# Nanobody mutations against a DUF1905 domain-containing protein

The target is a DUF1905 domain-containing protein from the Terrabacteria group.

Target sequence: MSIVFDSKLEIIESYYIIRIPSTSSEKLPSRGMVMIEGILNGVAFHTPVEPDGKGSHWFKLDENLIKDVEVSAGDTVSLSIEPVSDWYEPDMPEDFMIAIHEAGLIDRWKEITPKAKWDWLRFIRSTKNPSTHQRRIEVACSKLQKGDTRPCCFDRSRCTIMDVSKSGILLD

Starting nanobody, numbered sequentially along its chain: EVQLQASGGGLVQAGGSLRLSCAASRSIRSFLKMGWYRQAPGKQRELVASIRNSDRINYPDSVKGRFAISRDNAENTVYLQMNSLKPEDTAVYYCNTRELSSQDFWGQGTQVTVSS

Computed backbone of the complex, before any changes:
Amino acid sequence: MSIVFDSKLEIIESYYIIRIPSTSSEKLPSRGMVMIEGILNGVAFHTPVEPDGKGSHWFKLDENLIKDVEVSAGDTVSLSIEPVSDWYEPDMPEDFMIAIHEAGLIDRWKEITPKAKWDWLRFIRSTKNPSTHQRRIEVACSKLQKGDTRPCCFDRSRCTIMDVSKSGILLD
Amino acid sequence: EVQLQASGGGLVQAGGSLRLSCAASRSIRSFLKMGWYRQAPGKQRELVASIRNSDRINYPDSVKGRFAISRDNAENTVYLQMNSLKPEDTAVYYCNTRELSSQDFWGQGTQVTVSS
């Protein structure tokens, strides 16, 4: 089912972002991260939409997509989106994948779902403290060695991209 | 409605190559996925290659390493390069696109015949 809305294209730091209106966000199948396919001003794209820490969702757009649609920050764009069950793989940090390799976990990593990989990415990246970041990588490897597929006790309702958020809440 | 025009088929000897083209009547950037299917007489239509708007590509094992799909957004065209052709590749080849809400569009087929 398509979810249709207009939104303003914003820039926070170097990120082009779209906030999903609460009335549209409520139609998504989860309050956590949802993988979507969509049309932005007639151009197809796919992305995860993430919790903004305020009860709604947001997502970032690739700069090349923005150039192709010829819009600028501050413009209102038309969106039509649909949740999909076939999740795209996350881009994992190099230091995490090195740790996965050194722990002998490559085959285990291939076995878990892309959605689970997104949960691990969000768990690891939701801090600006380097020692906490490293400790979370170690926790992830330990849990994966024990056969766990997802982080426990991770608050899935918060924004985890720290460049555009404060205390898990997307900046205004 | 989307119109898709497939071309480039023909008769070729085993081991030869062909390149199929699929021209779309509107911007291919508006499609979530484009692909090629084939149907031999008495058989089900089967996927040969697909490419998503993210450039994620999928091939079945029967053609992997021999066929290559690509696209040209400026020409609104998707291509299928077919190398090392075998007689079992003989079929009518169809291009297809998918847009949001799972709506598919199909082109007319182009015949590929591979002689032994």

Every structure and effect described here comes from computation rather than measurement.

## Trial 1: p.Lys33Glu/p.Ser101Gly

The p.Lys33Glu/p.Ser101Gly variant is predicted to bind more loosely than the starting design, and it has no reliable placement on the target. In the binder's CDR3, Ser101 hydrogen-bonds to target Ser2 and Glu82, and glycine lacks its hydroxyl. Lys33 in CDR1 makes no lasting contact, but its charge is reversed. Either mutation could be responsible.

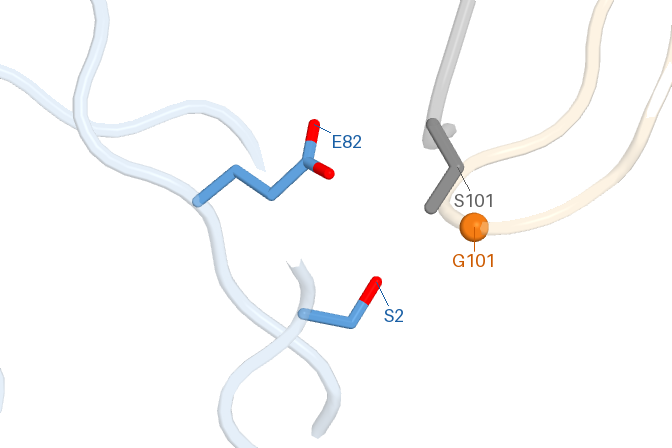
The p.Ser101Gly site with target Ser2 and Glu82, showing the old side chain in gray, the new in orange and target residues in blue. These views use one predicted model apiece and draw its polar contacts as dashes; the discussion ignores those that don't recur across predictions.

## Trial 2: p.Arg29His/p.Phe31Trp

Computationally, the binder carrying p.Arg29His/p.Phe31Trp binds less favorably than the starting design, and its position becomes uncertain. In CDR1, Arg29 forms a salt bridge with target Asp68 and a backbone-to-backbone hydrogen bond with Ala44, which Phe31 only grazes. Histidine is shorter and mostly neutral, while tryptophan adds bulk. Their effects cannot be separated.

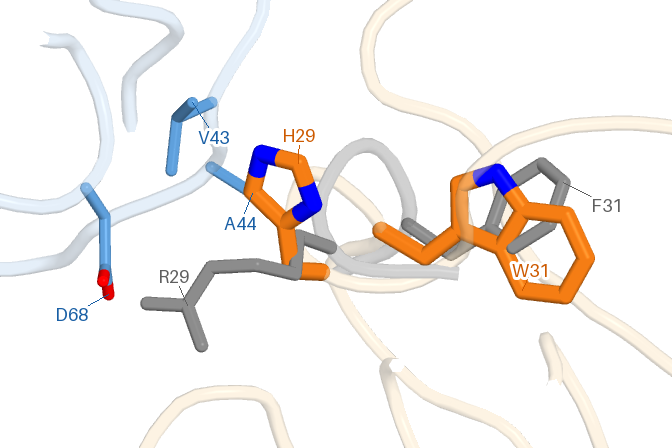
The p.Arg29His/p.Phe31Trp variant laid onto the earlier pose, with target Val43, Ala44 and Asp68.

## Trial 3: p.Leu100Tyr

Relative to the starting design, p.Leu100Tyr makes a poorer predicted binder, with no dependable docked structure. Leu100 in CDR3 rests against target Glu37, Ile39, Ser80 and Glu82, all on strands. A long, rigid phenol may not fit the space that suits leucine.

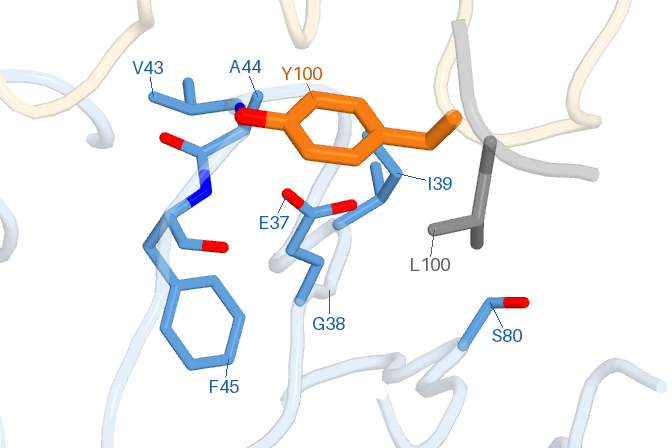
The p.Leu100Tyr variant overlaid on the earlier pose, near target Glu37, Ile39 and Ser80.

## Trial 4: p.Leu32Arg

The computed verdict on p.Leu32Arg is detrimental, and the complex is left ill-defined. Leu32 in CDR1 lies against target Glu37 and Ala44. Arginine could in principle pair with the glutamate, but compact nonpolar packing appears to matter more here.

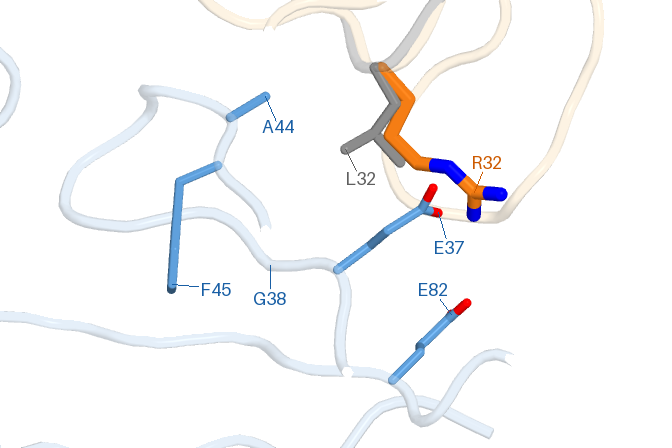
The p.Leu32Arg variant laid onto the earlier pose, near target Glu37 and Ala44.

## Trial 5: p.Asn53Ser

The p.Asn53Ser mutation seems to diminish predicted affinity, leaving no clear binding orientation. Asn53 in CDR2 leans on target Ala44 and hydrogen-bonds to its backbone and to His46. Serine can still form hydrogen bonds, but may be too small to keep the packing.

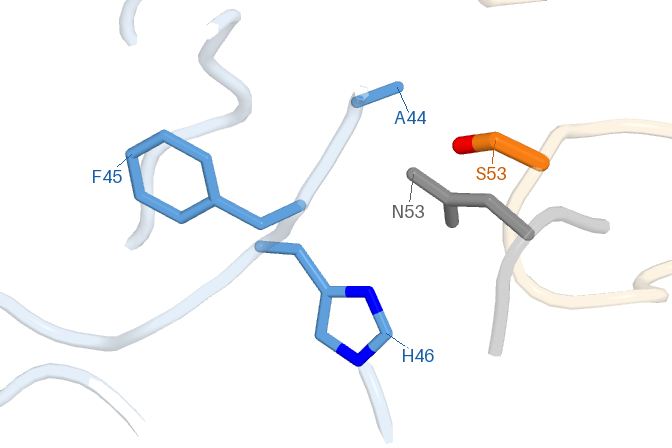
The p.Asn53Ser site with target Ala44, Phe45 and His46.

## Trial 6: p.Arg29Lys/p.Asn53Phe

In prediction, p.Arg29Lys/p.Asn53Phe is probably indistinguishable from the starting design. Lys29 keeps the backbone bond to target Ala44 but loses the Asp68 salt bridge. Phe53 trades hydrogen bonds for packing against target Glu37, Ala44, Phe45 and His46.

Elsewhere, binder Ser54 gains a hydrogen bond to target Tyr88, and binder Arg56 engages Asp86 more extensively. Binder Leu32 loses its packing, and Arg52 no longer rests on Tyr88. These shifts may cancel, and the starting design remains the best design so far.

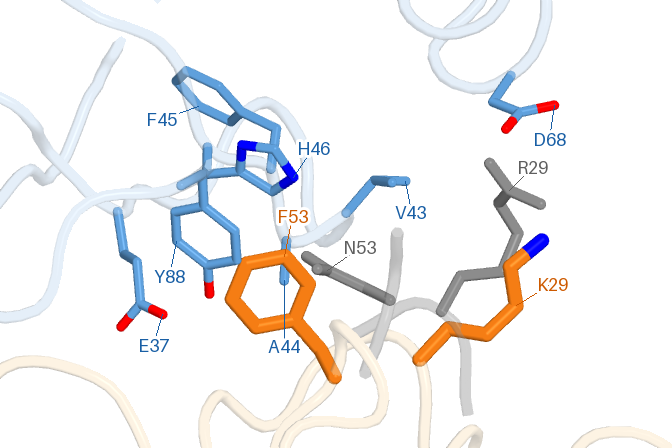
The p.Arg29Lys/p.Asn53Phe sites with target Glu37, Ala44, Phe45, His46 and Asp68.

## Trial 7: p.Phe31His/p.Arg98His

Computationally, p.Phe31His/p.Arg98His binds less favorably than the starting design and cannot be placed reliably. Arg98 in CDR3 forms a salt bridge with target Glu37, which histidine is unlikely to reproduce. Binder Phe31 has little target contact, but its replacement could also contribute.

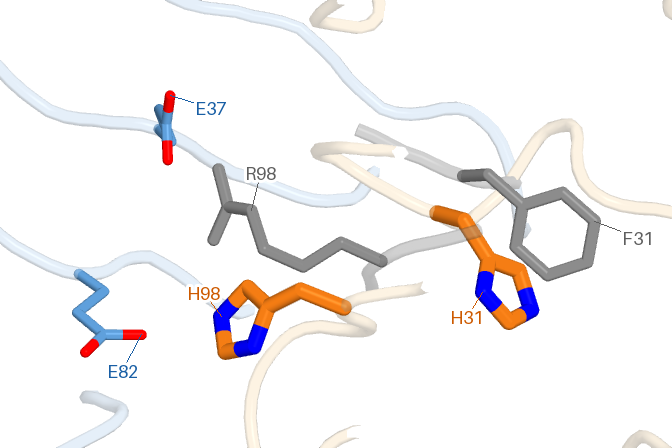
The p.Phe31His/p.Arg98His sites with target Glu37 and Glu82.

## Trial 8: p.Leu100Phe

Compared with the starting design, p.Leu100Phe gives a poorer predicted binder whose placement is unresolved. Phenylalanine lacks tyrosine's hydroxyl yet also fares badly. The ring itself therefore seems ill-suited to the patch around target Glu37 and Ile39.

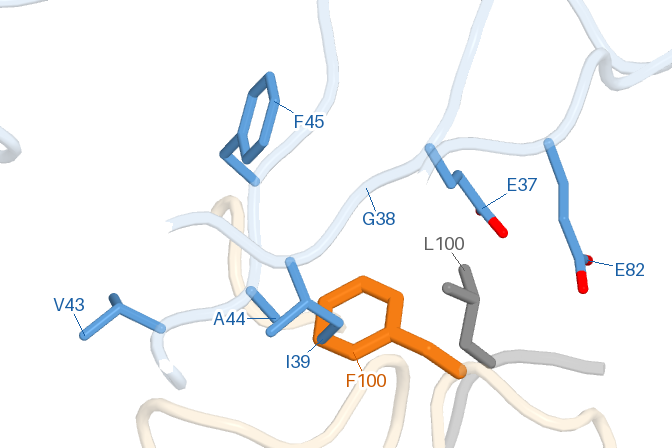
The p.Leu100Phe variant overlaid on the earlier pose, near target Glu37, Ile39 and Glu82.

## Trial 9: p.Ser54Gly/p.Arg56His

For p.Ser54Gly/p.Arg56His, the computed verdict is beneficial. In CDR2, Ser54 only brushes target His46 and Tyr88, and Gly54 makes no persistent contact. Arg56 pairs with target Asp86 and lies against Tyr88, whereas His56 rests on His46. Binder Arg29 also gains packing with target Val43.

The Asp86 salt bridge thus appears dispensable. Glycine may let the loop settle more comfortably, though neither mutation is isolated. Both carry forward into the best design so far.

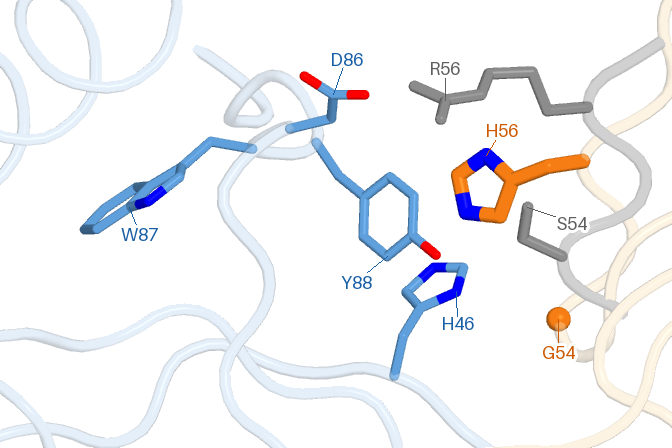
The p.Ser54Gly/p.Arg56His sites with target His46, Asp86 and Tyr88.

## Trial 10: p.Leu100Tyr

On this new background, p.Leu100Tyr seems to diminish predicted affinity sharply, again without a trustworthy complex. Binder Leu100 here contacts target Glu37, Gly38, Ser80 and Glu82. The CDR2 changes do not appear to make room for a ring.

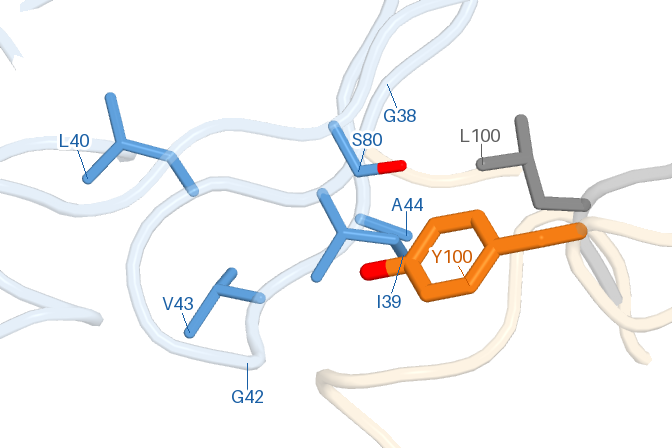
The p.Leu100Tyr variant laid onto the earlier pose, near target Gly38, Ile39 and Ser80.

## Trial 11: p.Arg29Pro

The p.Arg29Pro variant is predicted to bind far more loosely than the best design so far, with no settled orientation. Binder Arg29 lies against target Val43 and Asp68 and hydrogen-bonds to the backbones of Ala44 and Asp68. Proline lacks both the long side chain and a backbone NH, and it constrains the loop. It may disrupt the Ala44 pairing that lysine preserves.

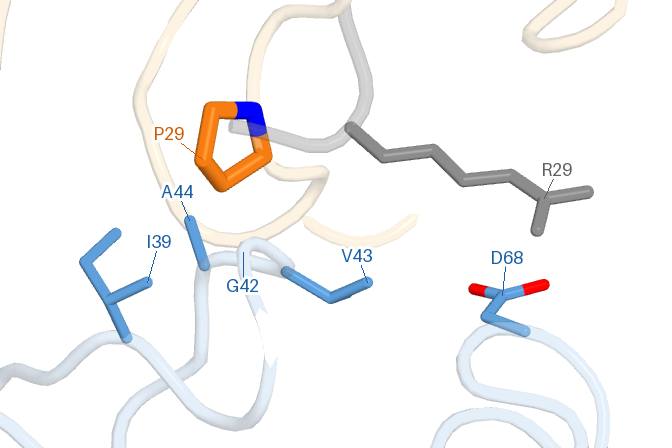
The p.Arg29Pro variant overlaid on the earlier pose, near target Val43, Ala44 and Asp68.

## Trial 12: p.Ser30Asp

Computationally, the binder carrying p.Ser30Asp binds much less favorably than the best design so far, and its docking is uncertain. Ser30 in CDR1 only skims target Ile39, Gly42 and Ala44, so lost contacts hardly explain this. A charge may be costly beside that nonpolar surface.

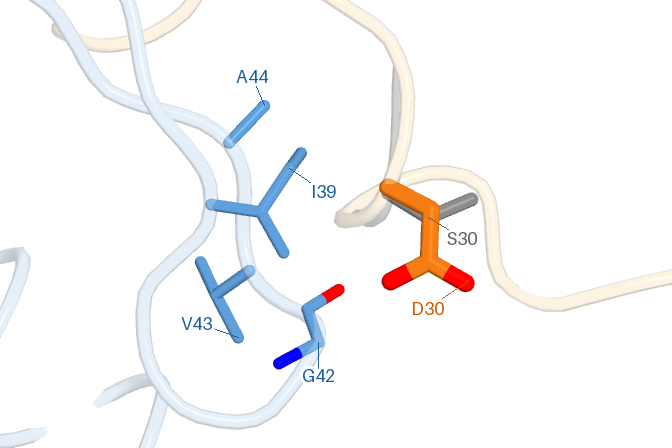
The p.Ser30Asp variant laid onto the earlier pose, near target Ile39, Gly42 and Ala44.

## Trial 13: p.Asn53Thr

Relative to the best design so far, p.Asn53Thr makes a far better predicted binder. In this background, Asn53 touches target Ala44 and bonds to its backbone. Thr53 gives up that bond but packs against Ala44 and Phe45, and hydrogen-bonds to His46 and Tyr88. Its backbone also bonds to His46. Binder His56 gains packing with target Tyr88, while Arg29 loses it with Val43.

Threonine's methyl group may supply packing that serine, tried on the starting design, cannot. The mutation carries forward.

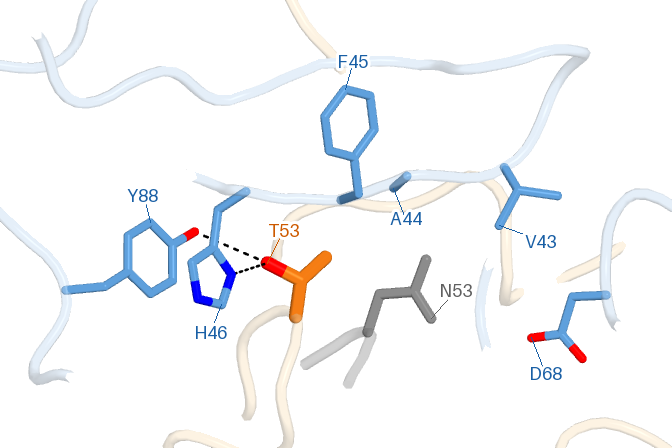
The p.Asn53Thr site with target Ala44, Phe45, His46 and Tyr88.

## Trial 14: p.Leu32Glu

The computed verdict on p.Leu32Glu is strongly detrimental, with no credible bound arrangement. It replaces leucine's packing against target Glu37 and Ala44 with a carboxylate that could repel Glu37. Since arginine also fares poorly, losing the nonpolar side chain is the likelier common cause.

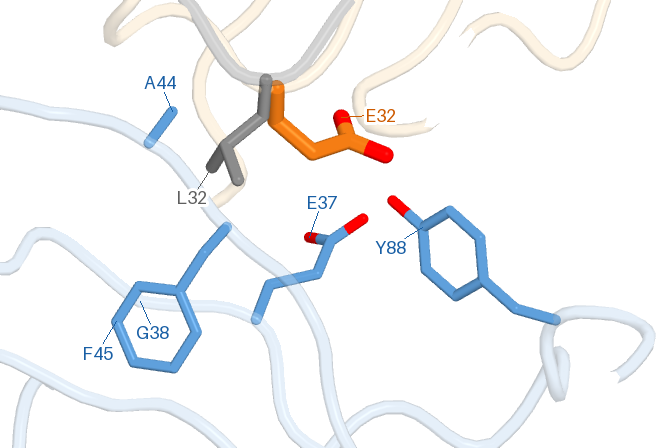
The p.Leu32Glu variant overlaid on the earlier pose, near target Glu37 and Ala44.

## Trial 15: p.Ser101Gly

Alone, p.Ser101Gly seems to leave predicted affinity intact. The side-chain hydrogen bonds to target Ser2 and Glu82 disappear, as does binder His56's packing with Tyr88, but the backbone bond to Glu82 survives. This casts suspicion on p.Lys33Glu in the first trial, although the background differs. Ser101 is retained.

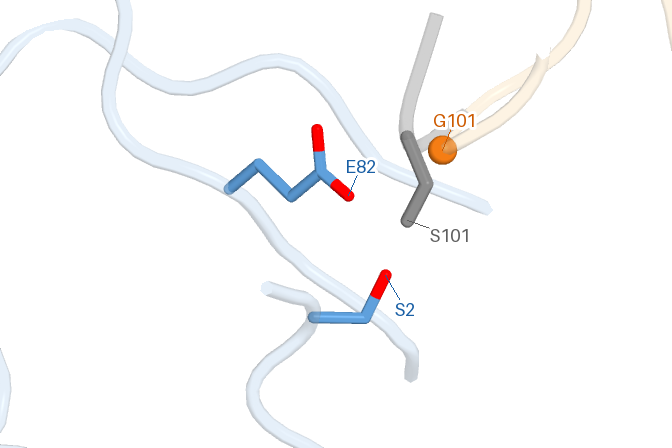
The p.Ser101Gly site with target Ser2 and Glu82.

## Trial 16: p.Ser101Tyr

The p.Ser101Tyr variant probably binds more loosely than the best design so far, according to the prediction. Tyr101 rests on target Ser2 but loses serine's hydrogen bonds, including the backbone bond to Glu82. Neighboring binder Leu100 also loses contact with target Glu37. Since glycine is tolerated, bulk displacing CDR3 is a more plausible cause than loss of serine's hydroxyl.

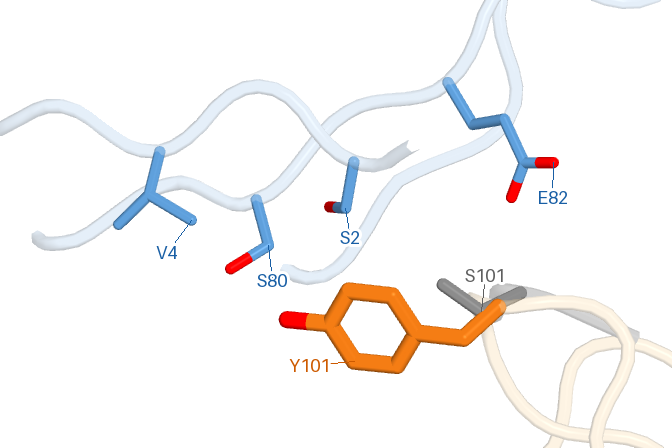
The p.Ser101Tyr site with target Ser2, Val4, Ser80 and Glu82.

## Trial 17: p.His56Ile

Computationally, the binder carrying p.His56Ile binds more favorably than the best design so far. Both side chains lie against target Tyr88, and nonpolar isoleucine may complement that ring better. Binder Arg29 regains packing with target Val43, while Thr53 loses its hydrogen bond to Tyr88. Ile56 carries forward.

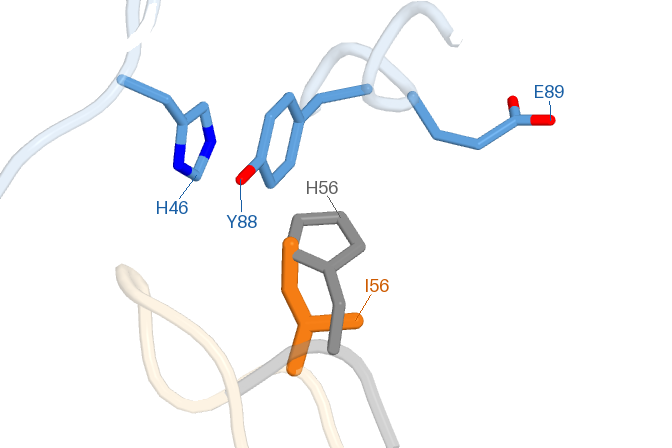
The p.His56Ile site with target His46, Tyr88 and Glu89.

## Trial 18: p.Met34Leu

Relative to the best design so far, p.Met34Leu yields an equivalent predicted binder. Neither side chain at this CDR1 position keeps contact with the target, consistent with a neutral exchange of nonpolar residues. Met34 stays.

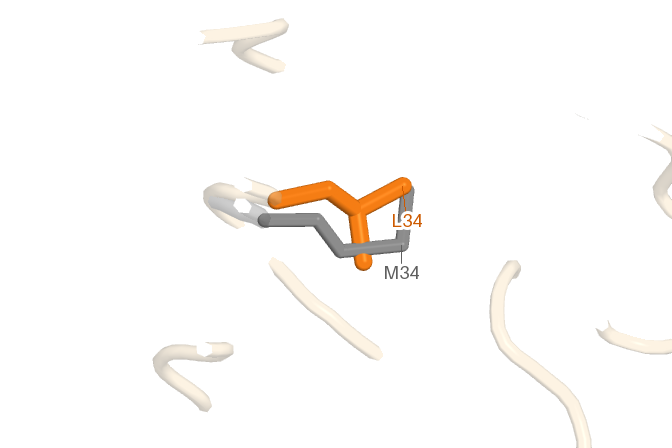
The p.Met34Leu site, with no target residue close enough to draw.

## The best design and what the target favors

The best design overall comes from trial 17 and carries p.Asn53Thr/p.Ser54Gly/p.Arg56Ile, all in CDR2. It is predicted to bind far better than the starting nanobody, with a confidently modelled interface.

Final sequence: EVQLQASGGGLVQAGGSLRLSCAASRSIRSFLKMGWYRQAPGKQRELVASIRTGDIINYPDSVKGRFAISRDNAENTVYLQMNSLKPEDTAVYYCNTRELSSQDFWGQGTQVTVSS

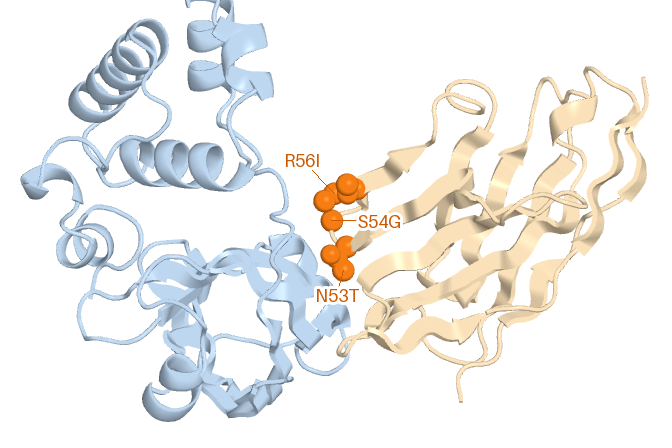
The final complex, with the target in pale blue, the binder in pale orange and side chains that differ from the start as orange spheres.

The predictions favor close packing across the target strands bearing Glu37 to Ile39, Val43 to His46, and Ser80 and Glu82. In CDR2, they favor threonine at 53, which packs against target Ala44 and Phe45 and hydrogen-bonds to His46. Nonpolar Ile56 suits target Tyr88, which binder Arg52 also packs against and hydrogen-bonds to. Gly54 belongs to the favored combination, but its own contribution is unknown.

In CDR1 and CDR3, the predictions favor leucine at 32 and 100, a residue at 29 that preserves backbone pairing with target Ala44, and a small residue at 101 whose backbone reaches Glu82. Binder Arg98 keeps its salt bridge to target Glu37 and looks worth retaining, though it is never mutated alone. The starting salt bridges to target Asp68 and Asp86 are absent from the final interface.

The changes to avoid, on these predictions, are proline at binder position 29, aspartate at 30, either charge at 32, serine at 53, aromatic rings at 100 and a bulky residue such as tyrosine at 101.